Client: The target is a NUDIX domain-containing protein from Streptomyces, possibly just one domain of it: MRAPGHPLTAALLLRDTAGRVLLLHPRDRTYWQLPGGLVEANESPRAAARREAREETGLDIEPGPLHVVEWVPARTAGRRGRLAFVFTAPTLTAGQIAGIRLQPEEIDAYQLVPPSRAHVLLHPRIAARLRRGPYYREAPFPERTHS

The starting design is an 84-residue minibinder: GDEEFKEYAALLREMEEKMPLSEEEQRDLSALKAYLAAAAASSPARRAFVRDVFRDLRDAYRAAENPEQRRLLVRAFLMVARNL

The predicted pose of the binder on its target:
């Protein structure tokens, strides 16, 4: 039997007509995040991105083209790295934005922010994913002496 | 359908022929080619997973703005191989 594969994550890059990025604030976390999460068994990253956005925001968004694939190495020996997928999406309408309903047990806020502000609110590794795509990237190995 | 999987197989052969790959990368690519060849007999869920991933990666590979990014997207295919 093969060893288990790396965990996969998937997210959506959702924007309004002004080019602002939709960010979610997970409860009990410092950094904001894109809508998304872990890919489940027997589910593609594209399907997971759609499912996670629906769960977290109530929006059912068909993902567009792949924006980035990123390898994120394990932080410690013996743990698995992960492969992250981020998809584009059609521009959100005002009606869709007005209809956002957060998953209250996990998400306590959302904001639509210009990219310059998104770079401040997101962890720097995640903020790097906002660059023009499509591309593949390997995240730097984490260092134990600083964040 | 079946023509789509043949297209993905042809793309992987093109990558093998035209890209400077290490021995490890060559083994990963060979494994991916074998997996893709077997995919038609897989469960519907597994076939859908492979179709989605390969289509998304192929489209990204073709849309890459320069040869350096296209080469890096070959590495994305190889990293996916380790999850198959």
């Amino acid at each position: 039997m093969r060893a288990p594969g790396h965990p996969l994550t998937a997210a959506l890059l959702l924007r309004d007509t002004a080019g602002r990025v939709l960010l979610l604030h997970p409860r009990d976390r410092t950094y904001w995040q894109l809508p998304g999460g872990l890919v489940e068994a027997n589910e593609s990253p594209r399907a997971a991105a759609r499912r996670e956005a629906r769960e977290e925001t109530g929006l059912d968004i068909e993902p567009g083209p792949l924006h980035v694939v990123e390898w994120v190495p394990a932080r410690t020996a013996g743990r698995r790295g992960r492969l992250a997928f981020v998809f584009t999406a059609p521009t959100l309408t005002a009606g869709q934005i007005a209809g956002i309903r957060l998953q209250p047990e996990e998400i306590d806020a959302y904001q639509l922010v210009p990219p310059s502000r998104a770079h401040v609110l997101l962890h720097p590794r995640i903020a790097a994913r906002l660059r023009r795509g499509p591309y593949y990237r390997e995240a730097p190995f984490p260092e134990r002496t600083h964040s | 359908g079946d023509e789509e999987f043949k297209e993905y197989a042809a793309l992987l052969r093109e990558m093998e022929e035209k890209m400077p790959l290490s021995e490890e990368e060559q083994r990963d690519l060979s494994a991916l080619k074998a997996y893709l060849a077997a995919a038609a007999a897989s469960s519907p869920a597994r076939r859908a997973f492979v179709r989605d991933v390969f289509r998304d990666l192929r489209d990204a590979y073709r849309a890459a703005e320069n040869p350096e990014q296209r080469r890096l997207l070959v590495r994305a295919f190889l990293m996916v191989a380790r999850n198959l």

How does it sit?

Consultant: The structures and every judgment of binding here come from computation, with no measurement behind them. The binder lays helices 3 and 4 against the target. On helix 3, F49, D52 and V53 meet the target's E43 to P45 stretch, while D56 forms a salt bridge with target R46 and touches target L66 and F87. Binder R55 lies near that same positively charged arginine.

On helix 4, Q69, L72, L73, R75 and A76 gather around target Y135 and Y136, with R75 also pairing with target E138. Further along, binder M79 rests against target W71 and L83, and binder N83 and L84 hydrogen-bond to the target's N-terminal loop.

Client: What does F49H/A60M/M79I do?

Consultant: This step is computed to be strongly unfavorable. At binder position 49, the smaller, more polar histidine reaches target N42 and E43 but gives up L8, S44 and P45. Binder M60 adds target V68 and P134, and binder I79 adds target H6, while the hydrogen bond from binder D52 to target S44 disappears. Lost hydrophobic coverage may outweigh the additions.

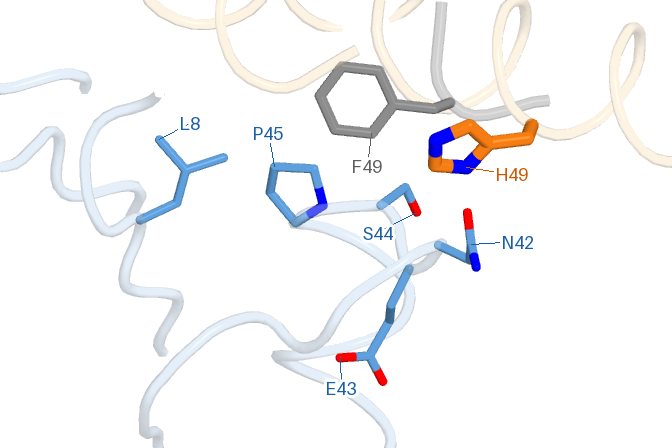
Binder edit F49H is shown with target L8 and N42 to P45, the old side chain in gray, the new one in orange and target residues in blue. The close-ups each come from a single predicted structure, whose polar contacts are dashed; only those that persist from model to model count as bonds in the text.

Client: Back on the starting design, what about A63L/Q69F?

Consultant: That pair is computed to be unfavorable. Binder L63 still touches target P134, but position 69 trades target Y135 for Y136. The pose shifts, and binder L73 and A76 lose target Y136, so the new ring may displace its own neighbors.

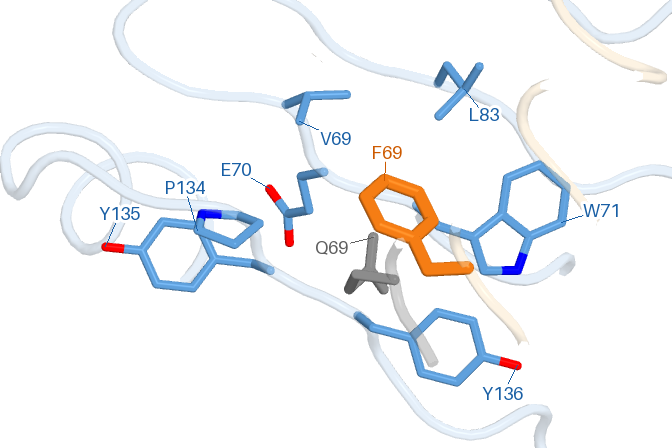
Binder edit Q69F appears with target V69 to W71, L83 and P134 to Y136, the old binder laid onto the new pose.

Client: And D52E/A76Q?

Consultant: It is computed to be very unfavorable, and no reliable placement of the binder emerges. Before, binder D52 hydrogen-bonds to target S44, and binder A76 fits against target V69 and Y136. Glutamine may be too long and polar for that spot, though the edits cannot be separated.

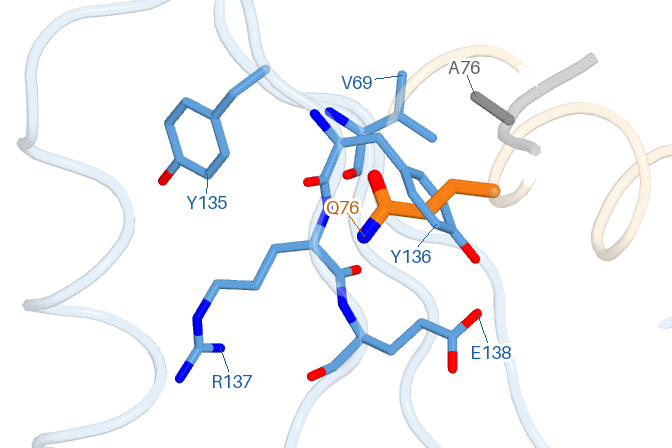
Binder edit A76Q is overlaid on the earlier pose beside target V69 and Y135 to E138.

Client: How does D52L/A60L/E65K fare?

Consultant: This too is computed to be strongly unfavorable, leaving the pose uncertain. Leucine cannot make binder D52's side-chain hydrogen bond to target S44, binder L60 adds bulk by target L66, and binder K65 puts a positive charge near target R132. Any of these could contribute.

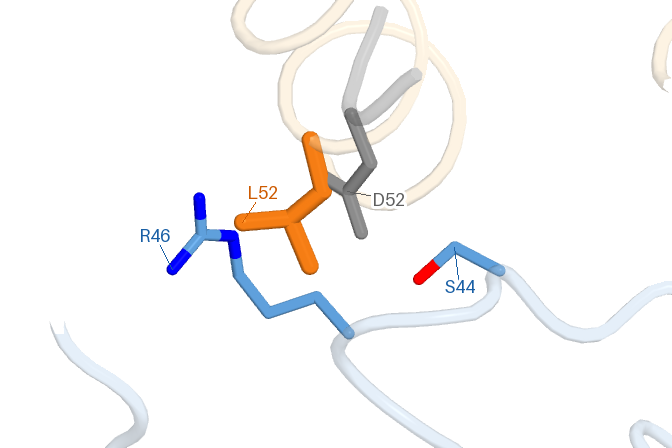
Binder edit D52L is shown beside target S44 and R46.

Client: What happens with R46Y/V80T?

Consultant: The step is computed to be favorable, and both edits carry forward into the best design so far. Binder R46 has no stable partner, whereas the tyrosine grazes target N42. Binder V80 only skims target L83 and F85, while threonine settles against F85. Binder R55 no longer sits close to target R46, which may ease repulsion, although binder D52 loses target S44. Neither edit can be credited alone.

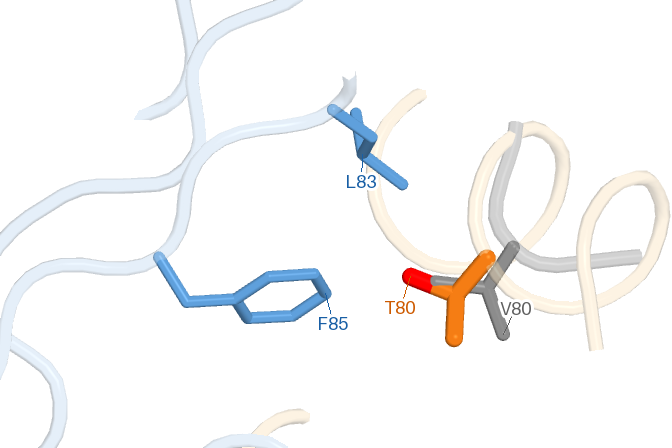
Binder edit V80T is shown with target L83 and F85.

Client: On that new background, what about E65R/M79P?

Consultant: The result is computed to be highly unfavorable, with no dependable pose. Binder M79 had covered target W71, L83 and Y136. Proline lacks that reach and tends to disrupt a helix, a plausible cause. Binder R65 also brings like charge toward target R132.

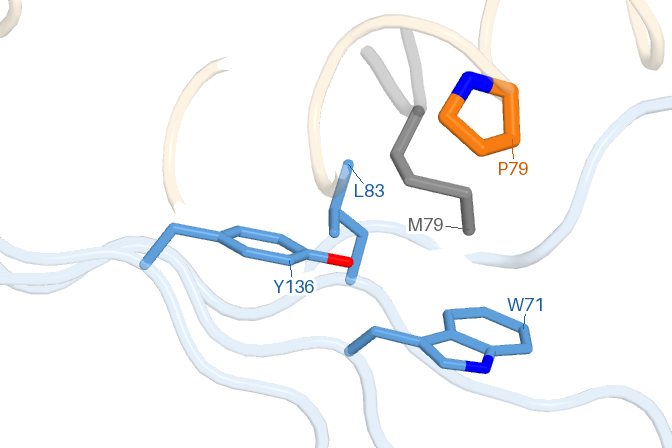
Binder edit M79P is overlaid on the earlier pose with target W71, L83 and Y136.

Client: What does D56E/R82Q/N83H give?

Consultant: By a wide margin, it is computed to be unfavorable. Binder E56 keeps the salt bridge to target R46 but loses target L66. Binder H83 gains target W71 and L83 at the expense of the hydrogen bond to the backbone of target H6, and binder position 82 stays unengaged. The pose shifts, suggesting that keeping the charge pair is not enough.

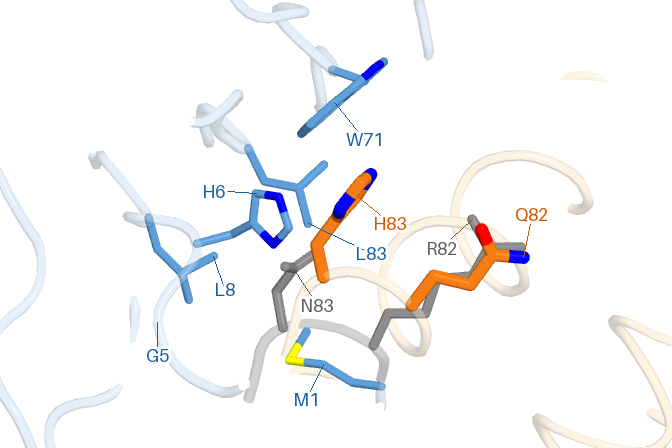
Binder edits N83H/R82Q are shown with target M1, G5, H6, L8, W71 and L83.

Client: And A64L/R75L/A76V?

Consultant: Together they are computed to be strongly unfavorable. Replacing binder R75 removes its salt bridge to target E138 and its contact with Y136. Binder L64 reaches target Y135, and binder V76 adds target L83 and F85, but the binder moves and its D56 and A60 leave target L66. The new hydrophobic contacts apparently fail to compensate.

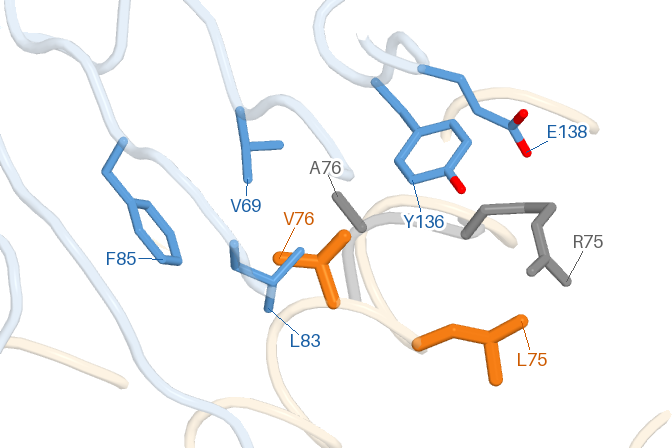
Binder edits A76V/R75L appear with target V69, L83, F85, Y136 and E138.

Client: How about F49Y/D56K/A63I?

Consultant: That combination is computed to be very unfavorable, and the binder cannot be placed with confidence. The likeliest reason is that D56K turns attraction to target R46 into repulsion. However, binder Y49 adds a hydroxyl near target N42 to S44, and binder I63 adds bulk by target P134, so the charge reversal is not isolated.

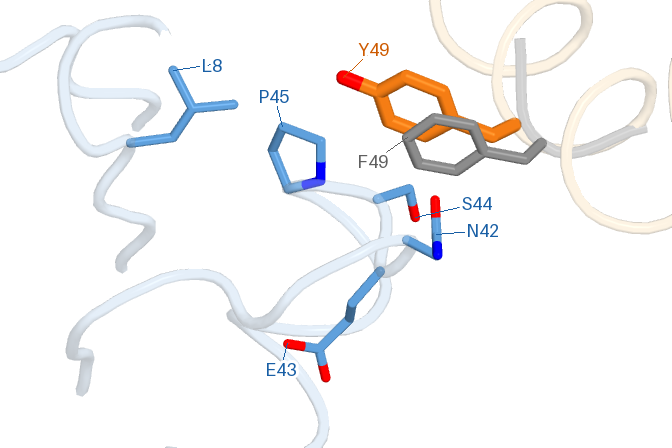
Binder edit F49Y is overlaid on the earlier pose with target L8 and N42 to P45.

Client: What comes of A60K/A76V?

Consultant: It is computed to be markedly unfavorable. Binder K60 keeps target L66 but swaps P134 for Y135, while binder V76 touches target V69 and Y136 just as alanine does. In the shifted pose, binder R75 and M79 both lose target Y136. The small alanines may be what lets the helices sit close.

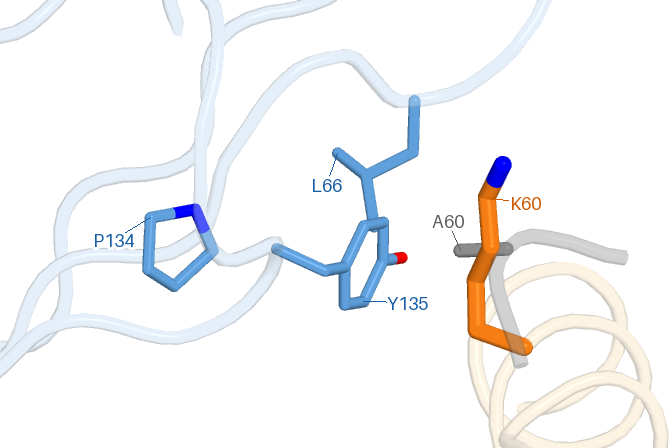
Binder edit A60K is shown with target L66, P134 and Y135.

Client: And R47P/L72Q/R82E?

Consultant: This step is computed to be strongly unfavorable. Binder position 82, previously unengaged, gains a hydrogen bond to target H6 and a salt bridge to target R144. Yet the pose changes, binder position 72 moves from target Y136 to R137, and binder R75 and M79 lose that tyrosine too. Binder P47 has no stable target contact but may distort helix 3.

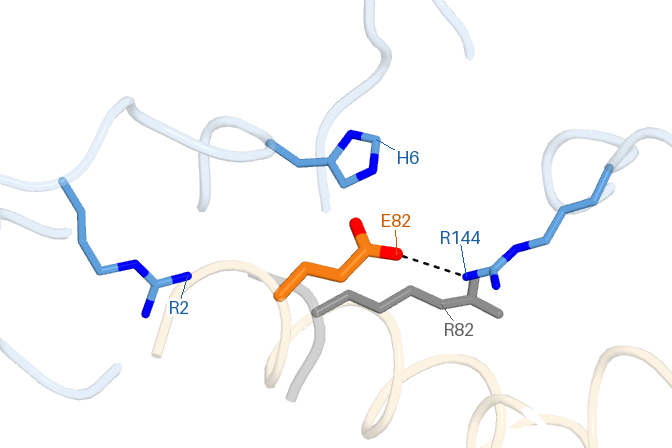
Binder edit R82E appears beside target R2, H6 and R144.

Client: What about L73Y/R82K?

Consultant: The pair is computed to be highly unfavorable. Binder Y73 retains leucine's contacts with target Y135 and Y136 and adds hydrogen bonding to their backbone, while binder K82 just brushes target G5 and H6. Meanwhile binder A60 loses target L66 and P134, and binder A76 loses target V69. The larger ring may prop the surfaces apart.

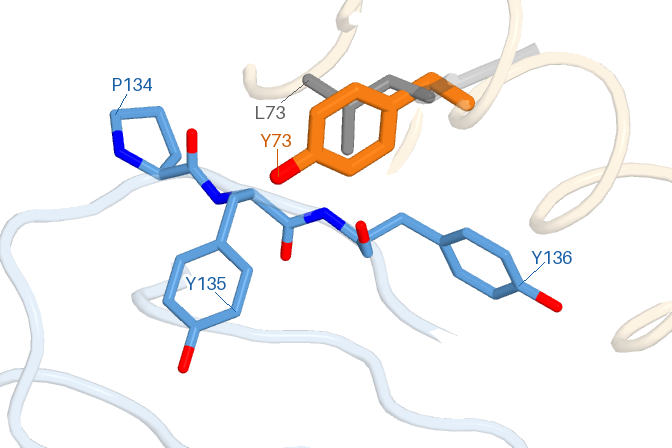
Binder edit L73Y is shown with target P134, Y135 and Y136.

Client: How does D56E/L84Y turn out?

Consultant: It is computed to be very unfavorable, without a trustworthy pose. Binder D56 had met target R46, L66 and F87, and the longer glutamate may fit that site poorly. Binder L84 had only grazed target L8, so the old contacts say little about the tyrosine's part.

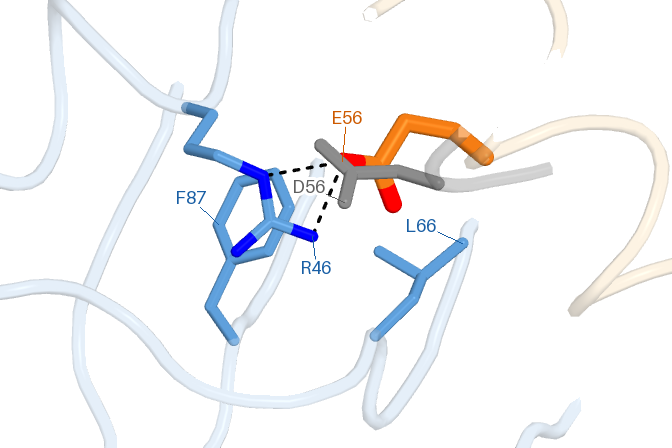
Binder edit D56E is shown with target R46, L66 and F87.

Client: What does F49M/V53I/N83V do?

Consultant: This step is computed to be favorable, and all three edits join R46Y/V80T in the best design so far. Binder M49 preserves the contacts with target N42, E43 and S44, while binder I53 keeps target P45 and releases S44. Binder V83 gives up the hydrogen bond to target H6 but nestles among target H6, L8 and L83, whose leucines plausibly suit a nonpolar side chain. Binder Y46 also closes onto target N42, and binder D52 regains its hydrogen bond to target S44. The credit belongs to the set.

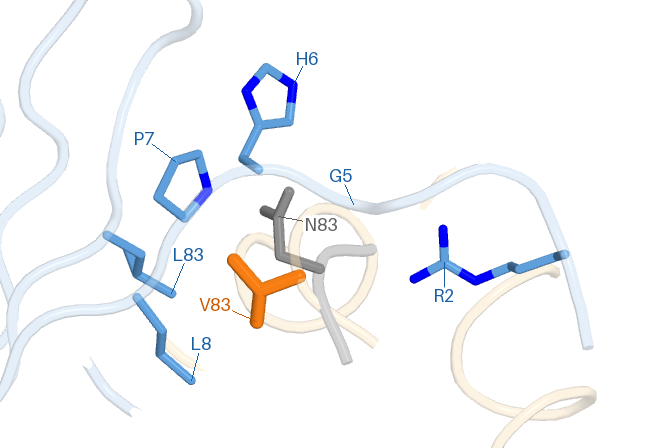
Binder edit N83V appears with target R2, G5 to L8, and L83.

Client: From there, what about Y46R/V83H?

Consultant: Those edits are computed to be unfavorable. Restoring arginine at binder position 46 forfeits target N42, and binder H83 holds target H6 and L8 but not L83. Binder L57 also loses target L66, and binder R82 loses its backbone hydrogen bond with target H6. Histidine may fit this corner less neatly than valine.

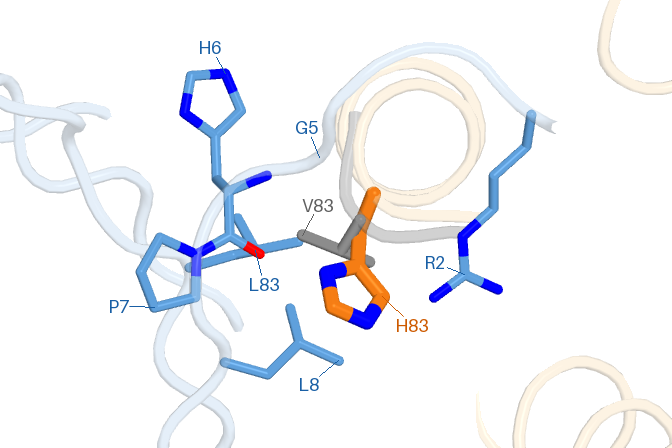
Binder edit V83H is shown with target R2, G5 to L8, and L83.

Client: And D52E/R75K?

Consultant: The change is computed to be about neutral, so the best design so far stands. Binder E52 keeps the hydrogen bond to target S44 and adds contact with target R46. Binder K75 stays against target Y136 but lacks the salt bridge to E138. Either that bridge is dispensable or gains and losses cancel.

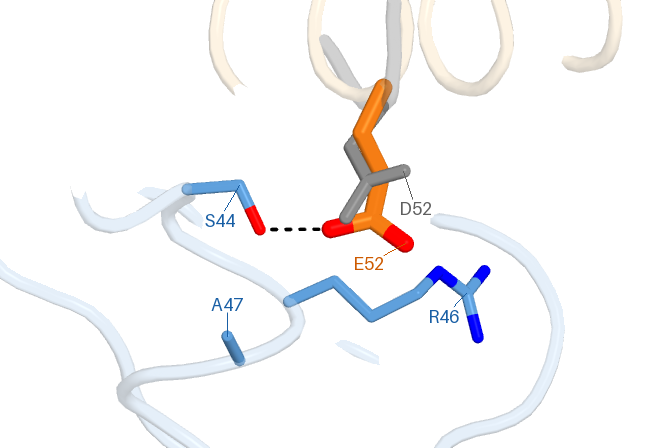
Binder edit D52E appears beside target S44, R46 and A47.

Client: How does D52S/A60Q/L72M compare?

Consultant: It is computed to be unfavorable. Binder S52 still hydrogen-bonds to target S44 but no longer sits snugly against it. Binder Q60 exchanges packing against target L66 for a hydrogen bond to its backbone, and binder M72 keeps target P134 while losing Y136. Binder D56 and M79 lose target F87 and L83 respectively, so looser packing may be responsible, despite some gains elsewhere.

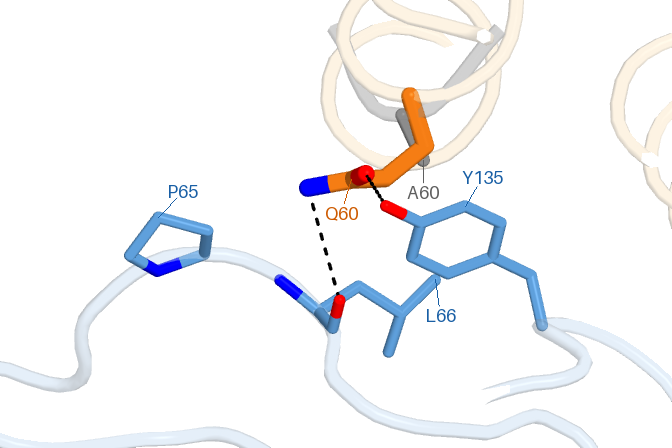
Binder edit A60Q is shown with target P65, L66 and Y135.

Client: What about A45S/L84N?

Consultant: This pair is computed to be strongly unfavorable. Binder position 45 skims target N42 either way. Binder N84 loses the backbone hydrogen bond to target R2 and only grazes target R80. Binder R82's backbone bond with target H6 also goes, as do the contacts of binder Y46 and L57 with target N42 and L66. The binder's tail may be rearranging, though the contacts do not fully explain so large a drop.

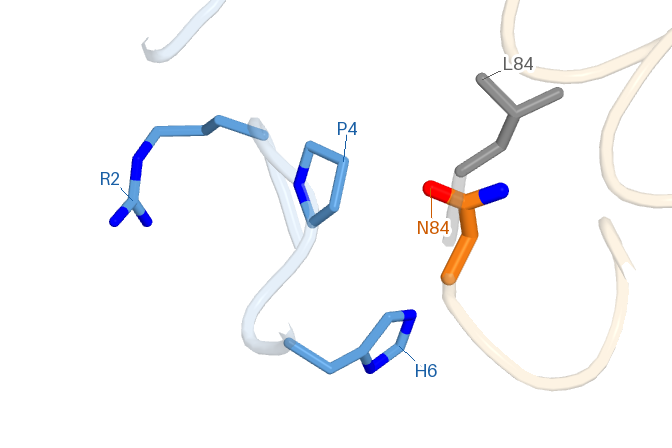
Binder edit L84N appears with target R2, P4 and H6.

Client: Which design comes out best overall?

Consultant: The one carrying R46Y/F49M/V53I/V80T/N83V. Relative to the start it is computed to be strongly favorable, with a confidently predicted interface. Its sequence is: GDEEFKEYAALLREMEEKMPLSEEEQRDLSALKAYLAAAAASSPAYRAMVRDIFRDLRDAYRAAENPEQRRLLVRAFLMTARVL

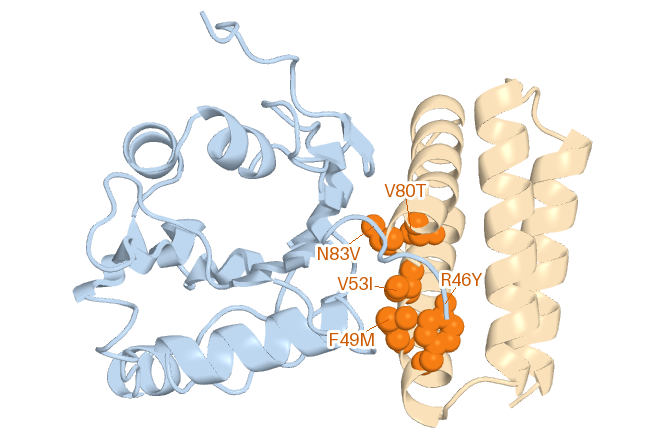
The whole final complex is shown with the target in pale blue, the binder in pale orange and side chains that differ from the start as orange spheres.

Client: So what does this target want from a binder?

Consultant: Every step combines edits, so preferences at single positions are inferences. On binder helix 3, the predictions favor aspartate at 56, pairing with target R46 beside L66 and F87, and a hydrogen-bonding acid at 52 for target S44. Binder Y46, M49 and I53 provide uncharged cover for target N42 to P45, and binder L57 gives target L66 and F85 a nonpolar partner.

On helix 4, they favor leucines at 72 and 73 and a long, basic side chain at 75 around target Y135 and Y136. They also favor flexible M79 against target W71 and L83, threonine at binder 80, compact nonpolar V83 near target L8, and a tail ending in L84 whose backbone meets target H6 and R2.

They disfavor combinations that enlarge binder A60 or A76, lengthen D56 or reverse its charge, or put proline into either helix. An added hydrogen bond or salt bridge is not predicted to help when it comes with lost packing around target L66 or Y136.